Side-chain replacements in an antibody Fv against an Alistipes virulence protein

Target, a virulence protein from Alistipes: MPTAMESVFTGSITIDGEQVTVRRTAGGEVWLTQLEIARLFGIFEAAVRANIRAIYRSEALRRGRTLRIVHGVELYSLEMIAALAFRLRSLESEAFRRWLLRPAGPEIRLVAIAGEEPVC

Starting Fv, with VH and VL each numbered sequentially: VH: QVQLVQSGAEVKKPGASVKVSCKGSGYTFTEALMHWVRQAPGQRLEWIGEIYPKDDLAKYNQKFKGRVTLTVDISASTAYMELSSLRSEDTAVYYCARILVAPKGYIDIWGQGTLVTVSS VL: DVVMTQSPLSLPVTPGEPASISCRSSQSLLELFGTNDLNWYLQKPGQSPQLLIYGASNRASGVPDRFSGSGSGTDFTLKISRVEAEDVGVYYCMQDLQLPLTFGQGTKVEIK

A model of the two together, with the target as the first chain:
Amino acid sequence: MPTAMESVFTGSITIDGEQVTVRRTAGGEVWLTQLEIARLFGIFEAAVRANIRAIYRSEALRRGRTLRIVHGVELYSLEMIAALAFRLRSLESEAFRRWLLRPAGPEIRLVAIAGEEPVC
Amino acid sequence: QVQLVQSGAEVKKPGASVKVSCKGSGYTFTEALMHWVRQAPGQRLEWIGEIYPKDDLAKYNQKFKGRVTLTVDISASTAYMELSSLRSEDTAVYYCARILVAPKGYIDIWGQGTLVTVSS
Amino acid sequence: DVVMTQSPLSLPVTPGEPASISCRSSQSLLELFGTNDLNWYLQKPGQSPQLLIYGASNRASGVPDRFSGSGSGTDFTLKISRVEAEDVGVYYCMQDLQLPLTFGQGTKVEIK
């Protein structure tokens, strides 16, 4: 049986130096594959897989809340991506951690969280 | 249409084991987590455990202390819950329940329930 | 374990009147990115539970708009704007933030 993944926008994250851009779905979600996370943080996919399993074994996150399967492809939530950023050591994971921890004002839109459009 | 169909009612004596089956149809069995929940007469719903068919990683409520085993038969699209060393307080209706693993991992579909009666 | 506490445990209602059910958790259900991991289920007499509300406030597919959920953190409310005869049964809140998943005691709604 051929495995075909229909191209569906599930959100995206890009890291350019210290600038983190998060594009969310209409429902406010971001879901990435293991390979996409590996490329995001500049690390091997095997390291992503090992750390995801460690997070689930420790019960720091629940599989049911942070894993989505679409047409046989495993996708991981922003919550898992954030947890991984705190376990991994790379320039990109450090930039992402800083982005997560920065303060946000109500008048200043959280551009990286809101994705494509500024949010008041 | 998504369905979870469970095996029929069981009457058991204390100390015996019971194995309840749950057949899923209308969806790809390996693309969802399966949970087991029970409800004793007059009691609240109680979570027993979860299993992800793709990697057989099961998680259990520690209240059952190794008396429960969750398994799957992927070729039959069937999940199983085995509870050993039965006691009278294990008399309950046992439910299987599918979790949508995205967007938020909530339980959306329940089996019809299997009454297990433990009596001397 | 997160303890879920519902009130009232019994709620006799007259058809056409509103109903309100409270659910309190022993710890915050607000996760890192702003969602509350709180769901509501209805178990009608002789039936399996069915999902009404997920994420504290989102109606599941096919659920009438007379059902609404609200709240954040530790305090949550399910409201039925006009109770109908088909709404009788036991209502449960459930947290799905952490294992073990835990349910409230249930609120039995019945026609008086």

All structures and binding outcomes here are computed predictions, with no experiment behind them.

Candidate 1. With VL D96E in place, predicted binding stays about level. Asp96, in CDR-L3, hydrogen-bonds through its backbone to target Arg62. The longer glutamate keeps that bond, rests against Arg62 and forms salt bridges with target Arg62 and Arg65. Added ion pairs need not bring a net gain, perhaps because pairing charges means stripping water from them. The starting design remains the reference.

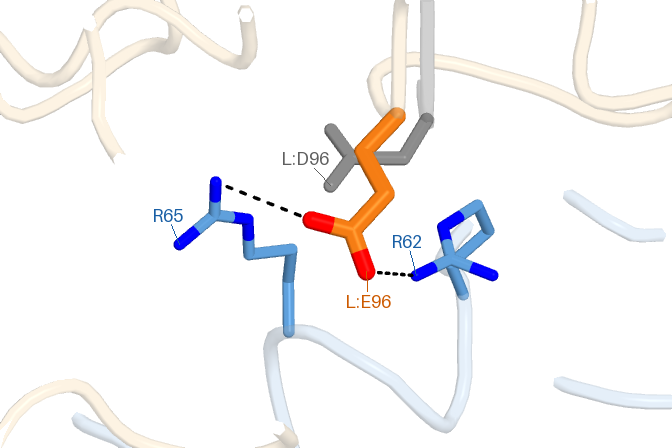
VL D96E beside target Arg62 and Arg65, with the old side chain gray, the new one orange and target residues blue. These views use one predicted model apiece and draw its polar contacts as dashes; the discussion ignores those that don't recur across predictions.

Candidate 2. The VL Q98D variant is predicted to bind less strongly than the reference. Gln98, also in CDR-L3, only grazes target Arg62, and the aspartate variant cannot be placed on the target reliably. So faint a contact does not explain the loss. Glutamine stays.

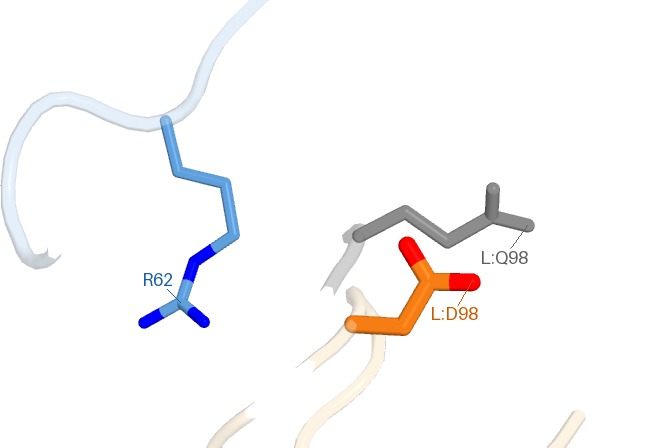
VL Q98D, shown with target Arg62.

Candidate 3. With VH I99E installed, the Fv is expected to be a better binder. Ile99, in CDR-H3, has no consistent contact with the target, whereas glutamate forms a salt bridge with target Arg62. Nearby, VH Val101 gains contact with target Ile69, and the VH Gly105 backbone bonds to target Arg65. These gains appear to outweigh the hydrogen bonds lost from VH Glu31 and Lys59 to the backbones of target Gly72 and Tyr56, respectively. This candidate becomes the reference.

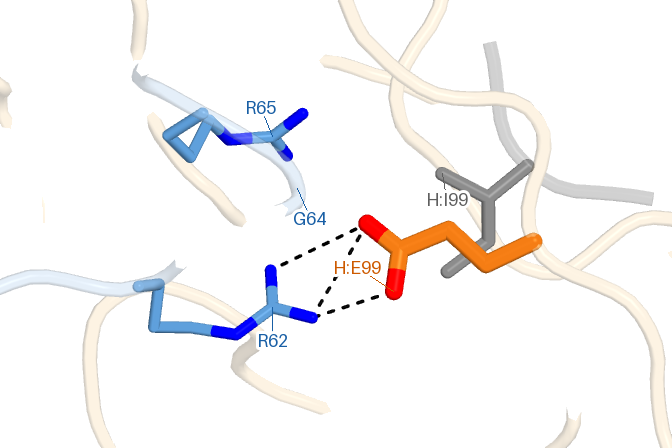
VH I99E, shown with target Arg62, Gly64 and Arg65.

Candidate 4. The thing to know about VH G105V is that it greatly weakens the predicted interaction. Gly105, in CDR-H3, meets target Arg65 through a backbone hydrogen bond, and with valine no dependable binding arrangement emerges. Glycine fits tight spaces and adopts backbone angles that other residues resist, and either property could matter here. The replacement is dropped.

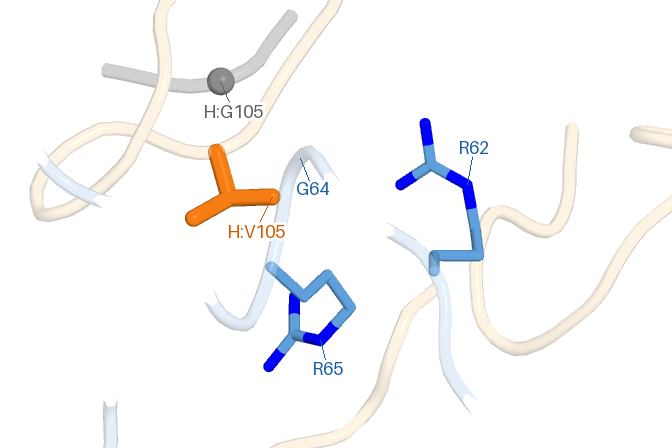
VH G105V near target Arg62, Gly64 and Arg65.

Candidate 5. Carrying VH L33Y, the Fv falls far short of the reference in predicted binding. Leu33, in CDR-H1, lies against target Arg63. The tyrosine variant's placement is too uncertain to assign new contacts, but a plausible reading is that the long, rigid ring does not fit where leucine does. Leucine is kept.

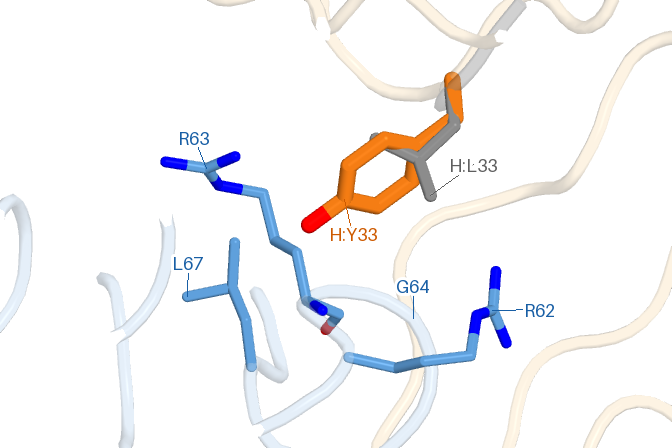
VH L33Y laid onto the reference's pose, with target Arg62, Arg63, Gly64 and Leu67.

Candidate 6. The model suggests that VH G105W leaves affinity far lower than before. As with valine, a complex with a backbone bond to target Arg65 gives way to one with no trustworthy geometry. Side chains of such different shapes both doing badly suggests that this part of CDR-H3 needs glycine's small size or flexibility. The reference is unchanged.

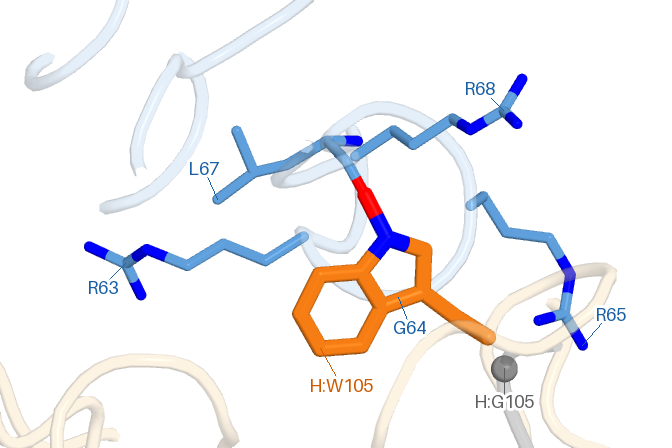
VH G105W among target Arg63, Gly64, Arg65, Leu67 and Arg68.

Candidate 7. With VH V101L in place, predicted binding rises sharply. Val101, in CDR-H3, sits against Leu67, Arg68 and Ile69 on a target strand. Leucine keeps the hydrophobic partners, Leu67 and Ile69, and its backbone now hydrogen-bonds to the backbone of Ile69. Its extra reach, with the branch farther from the main chain, may let side chain and backbone engage the strand together. This candidate is the new reference.

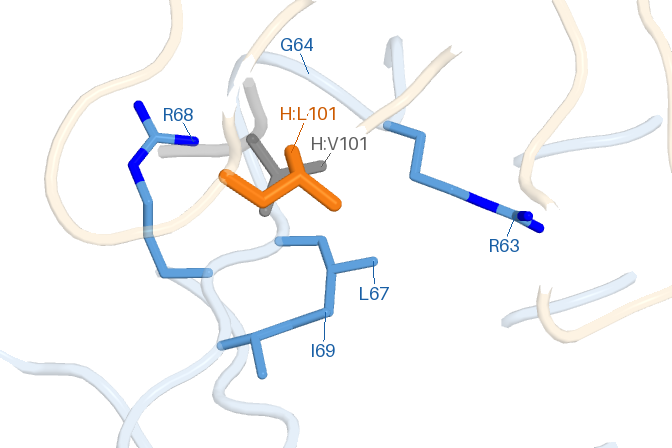
VH V101L, shown with target Arg63, Gly64, Leu67, Arg68 and Ile69.

Candidate 8. The VH L101S variant is computed to bind much less strongly than the reference. Small, polar serine only brushes target Leu67, Arg68 and Ile69, losing both leucine's packing and the backbone bond. VH Leu57 also loses contact with target Arg53. Serine has the same backbone groups as leucine, so the bond probably depends on the side chain holding the loop in position. Leucine stays.

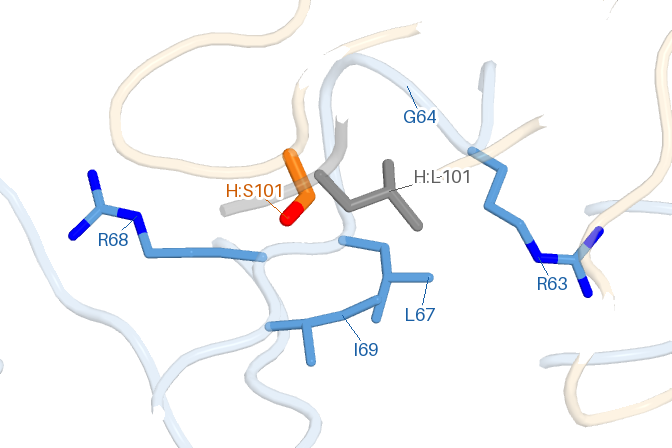
VH L101S near target Arg63, Gly64, Leu67, Arg68 and Ile69.

Candidate 9. With VH L101E installed, the Fv is expected to be a far poorer binder. Glutamate makes only glancing contact with target Arg68 and Ile69, and forms no salt bridge with that arginine. VH Leu57 also parts from target Arg53 and Tyr56, and VH Glu99 loses a salt bridge that it makes to target Arg65 in the reference. A carboxylate seems ill suited to the nonpolar surface that leucine covers, and the replacement is discarded.

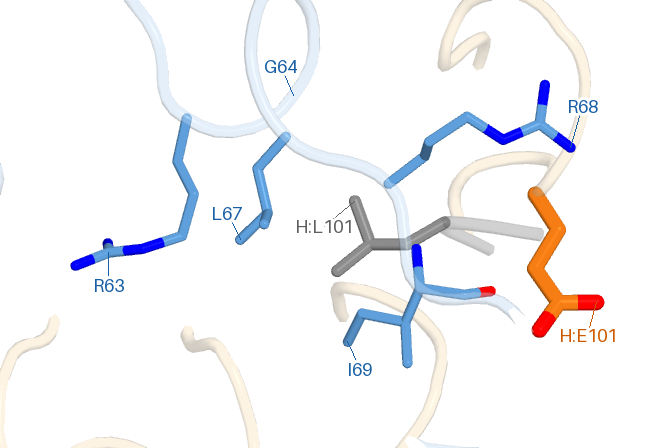
VH L101E among target Arg63, Gly64, Leu67, Arg68 and Ile69.

Candidate 10. VH P103D leaves the predicted interaction essentially alone. Proline and aspartate at this CDR-H3 position both hydrogen-bond to target Arg68 through the backbone, which may be why so different a side chain is tolerated. With no clear gain, proline is retained.

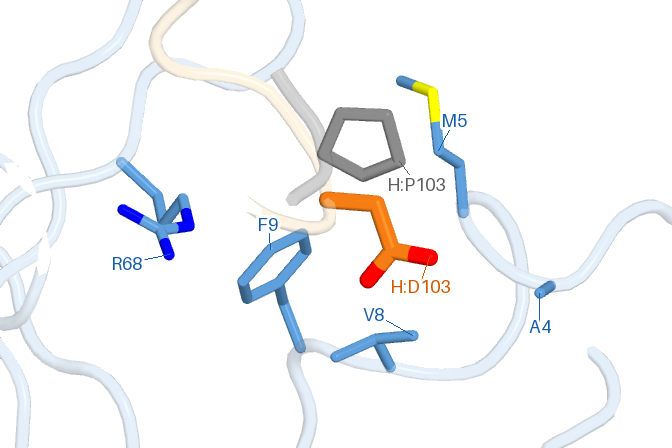
VH P103D, shown with target Ala4, Met5, Val8, Phe9 and Arg68.

Candidate 11. Carrying VH L57I, the Fv roughly matches the reference in predicted binding. Leu57, in CDR-H2, touches target Arg53 and Tyr56, and isoleucine keeps Arg53 while trading Tyr56 for Arg57. Contacts appear elsewhere, including a salt bridge from VH Lys54 to target Glu74, without a net benefit. Either hydrophobic shape seems acceptable here, and the reference stands.

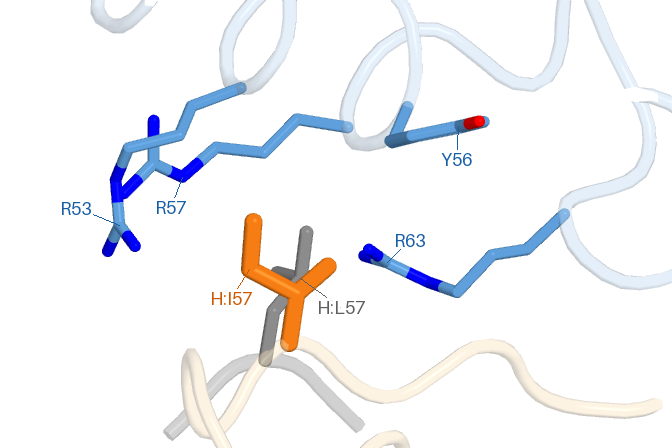
VH L57I near target Arg53, Tyr56, Arg57 and Arg63.

Candidate 12. The model suggests that VH L101I leaves affinity much lower than before. Isoleucine rests on target Leu67 and Arg68 but loses the packing and backbone bond at Ile69. The VH Leu57 contact with target Arg53 and the VH Glu99 bridge to target Arg65 also go. Isoleucine is as large as leucine but, like valine, branches next to the backbone, so shape appears to matter beyond hydrophobicity. Leucine remains.

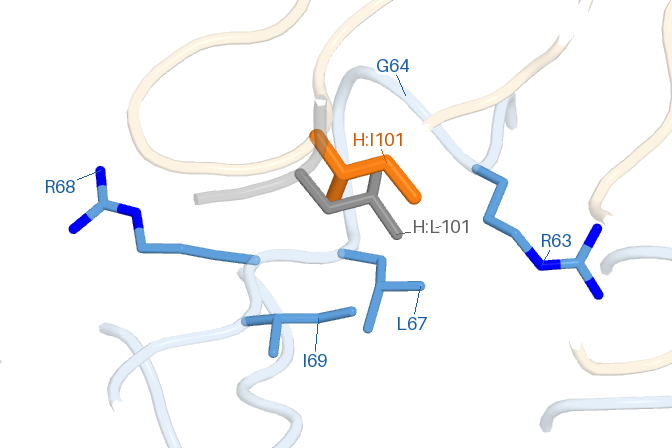
VH L101I, shown with target Arg63, Gly64, Leu67, Arg68 and Ile69.

Candidate 13. With VH E99W in place, predicted binding holds about level. Glutamate's salt bridges to target Arg62 and Arg65 give way to tryptophan packing against Arg62 and Gly64, with a hydrogen bond to the Gly64 backbone. Among other shifts, VH Glu50 and Lys59 lose their salt bridges to target Arg62 and Glu59, while VH Lys54 gains one to target Glu74. Gains and losses apparently cancel, and glutamate is carried forward.

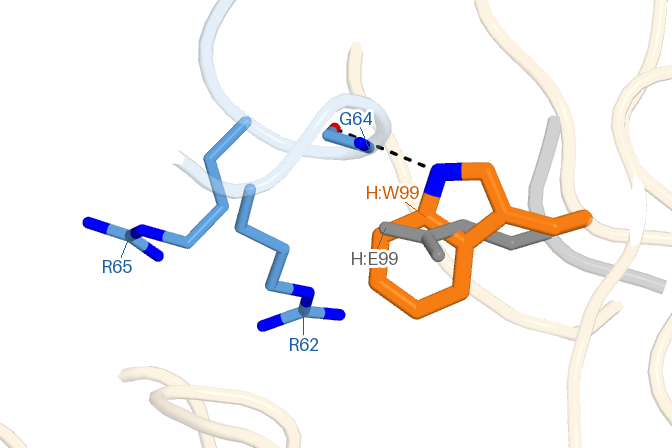
VH E99W beside target Arg62, Gly64 and Arg65.

Candidate 14. The VH L101Y variant is predicted to bind far less strongly than the reference. Tyrosine lies against target Arg68 and Ile69 and hydrogen-bonds to the Ile69 backbone, but it loses Leu67 and the pairing of backbone with backbone. Again VH Leu57 leaves target Arg53 and VH Glu99 loses its bridge to target Arg65. The ring may be too bulky to seat the loop as leucine does, and it is not adopted.

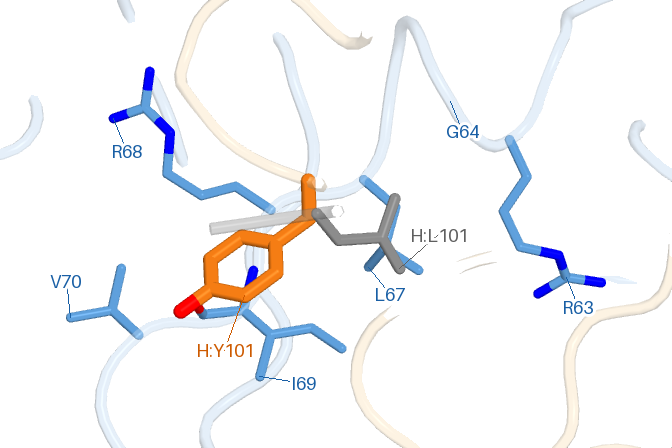
VH L101Y among target Arg63, Gly64, Leu67, Arg68, Ile69 and Val70.

Candidate 15. With VL L97R installed, the Fv is expected to be a stronger binder. Leu97, in CDR-L3, scarcely reaches target Arg62 and Arg65, whereas arginine forms a salt bridge with Glu79 on a target helix. VL Glu31 also lies near that glutamate, so the positive charge may ease their repulsion. CDR-H3 contacts shift too: VH Glu99 and Gly105 lose their links to target Arg65, while the VH Ala102 backbone bonds to target Arg68 and VH Pro103 meets target Met5. This candidate becomes the reference.

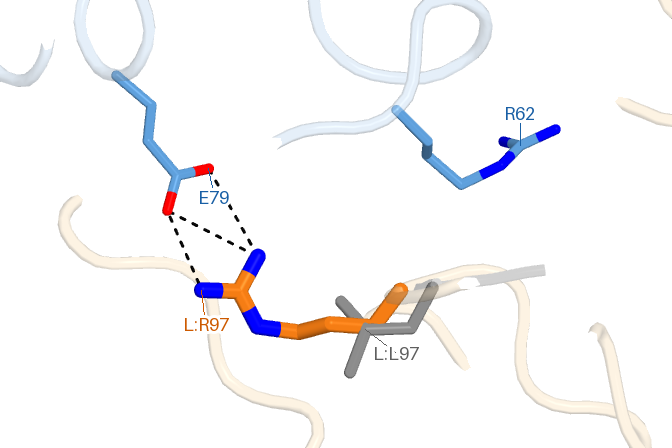
VL L97R, shown with target Arg62 and Glu79.

Candidate 16. VL Q98K makes little difference to the predicted interaction. Lysine, like glutamine, only skims target Arg62, and new salt bridges from VH Asp55 and Asp56 to target Arg53 bring no clear advantage. The position accepts lysine though it did not accept aspartate, a contrast the contacts leave unexplained. Glutamine stays.

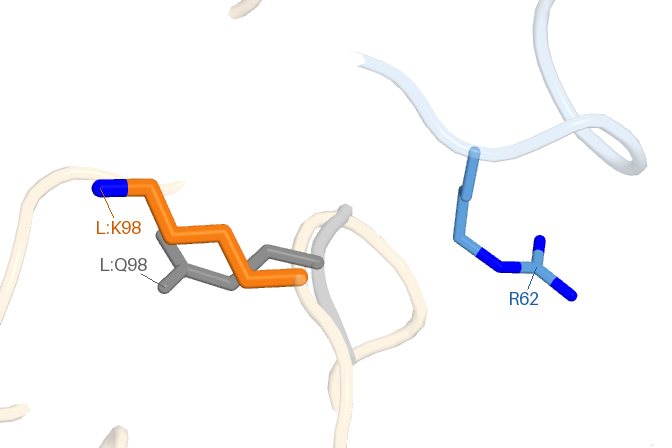
VL Q98K beside target Arg62.

The best design overall is candidate 15, which carries VH I99E + VH V101L + VL L97R and is predicted to bind far better than the starting Fv.

Its sequence: VH: QVQLVQSGAEVKKPGASVKVSCKGSGYTFTEALMHWVRQAPGQRLEWIGEIYPKDDLAKYNQKFKGRVTLTVDISASTAYMELSSLRSEDTAVYYCARELLAPKGYIDIWGQGTLVTVSS VL: DVVMTQSPLSLPVTPGEPASISCRSSQSLLELFGTNDLNWYLQKPGQSPQLLIYGASNRASGVPDRFSGSGSGTDFTLKISRVEAEDVGVYYCMQDRQLPLTFGQGTKVEIK

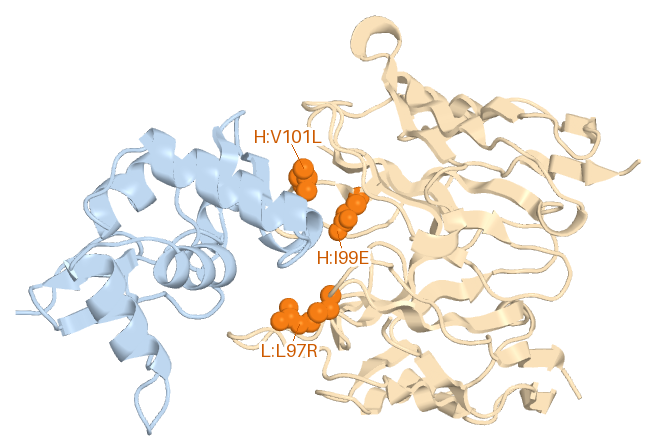
The whole final complex, with the target pale blue, the binder pale orange and side chains that differ from the start as orange spheres.

The predictions favor a binder that fits the target strand at Leu67 and Ile69 and complements the charges nearby. Leucine at VH 101 is the clearest preference, combining hydrophobic packing with a backbone bond. VH 99 does well with a side chain that reaches target Arg62, whether glutamate or tryptophan, and VL 97 benefits from arginine facing target Glu79.

Other positions carry the modelled interface but were not varied. Acidic VH Glu50 and Asp55 pair with target Arg62 and Arg63, VL Glu31 and Asp37 with target Arg65, and basic VH Lys59 with target Glu59. Aromatic VH Tyr52 covers target Arg63, Leu67 and Ile69, while VL Phe33 covers target Leu78, Glu79 and Leu100.

The predictions argue against valine, isoleucine, serine, glutamate or tyrosine at VH 101, added bulk at VH Gly105, tyrosine at VH 33 and aspartate at VL 98. They show no clear reward for extra salt bridges as such, and favor charges placed where a position previously made little or no contact.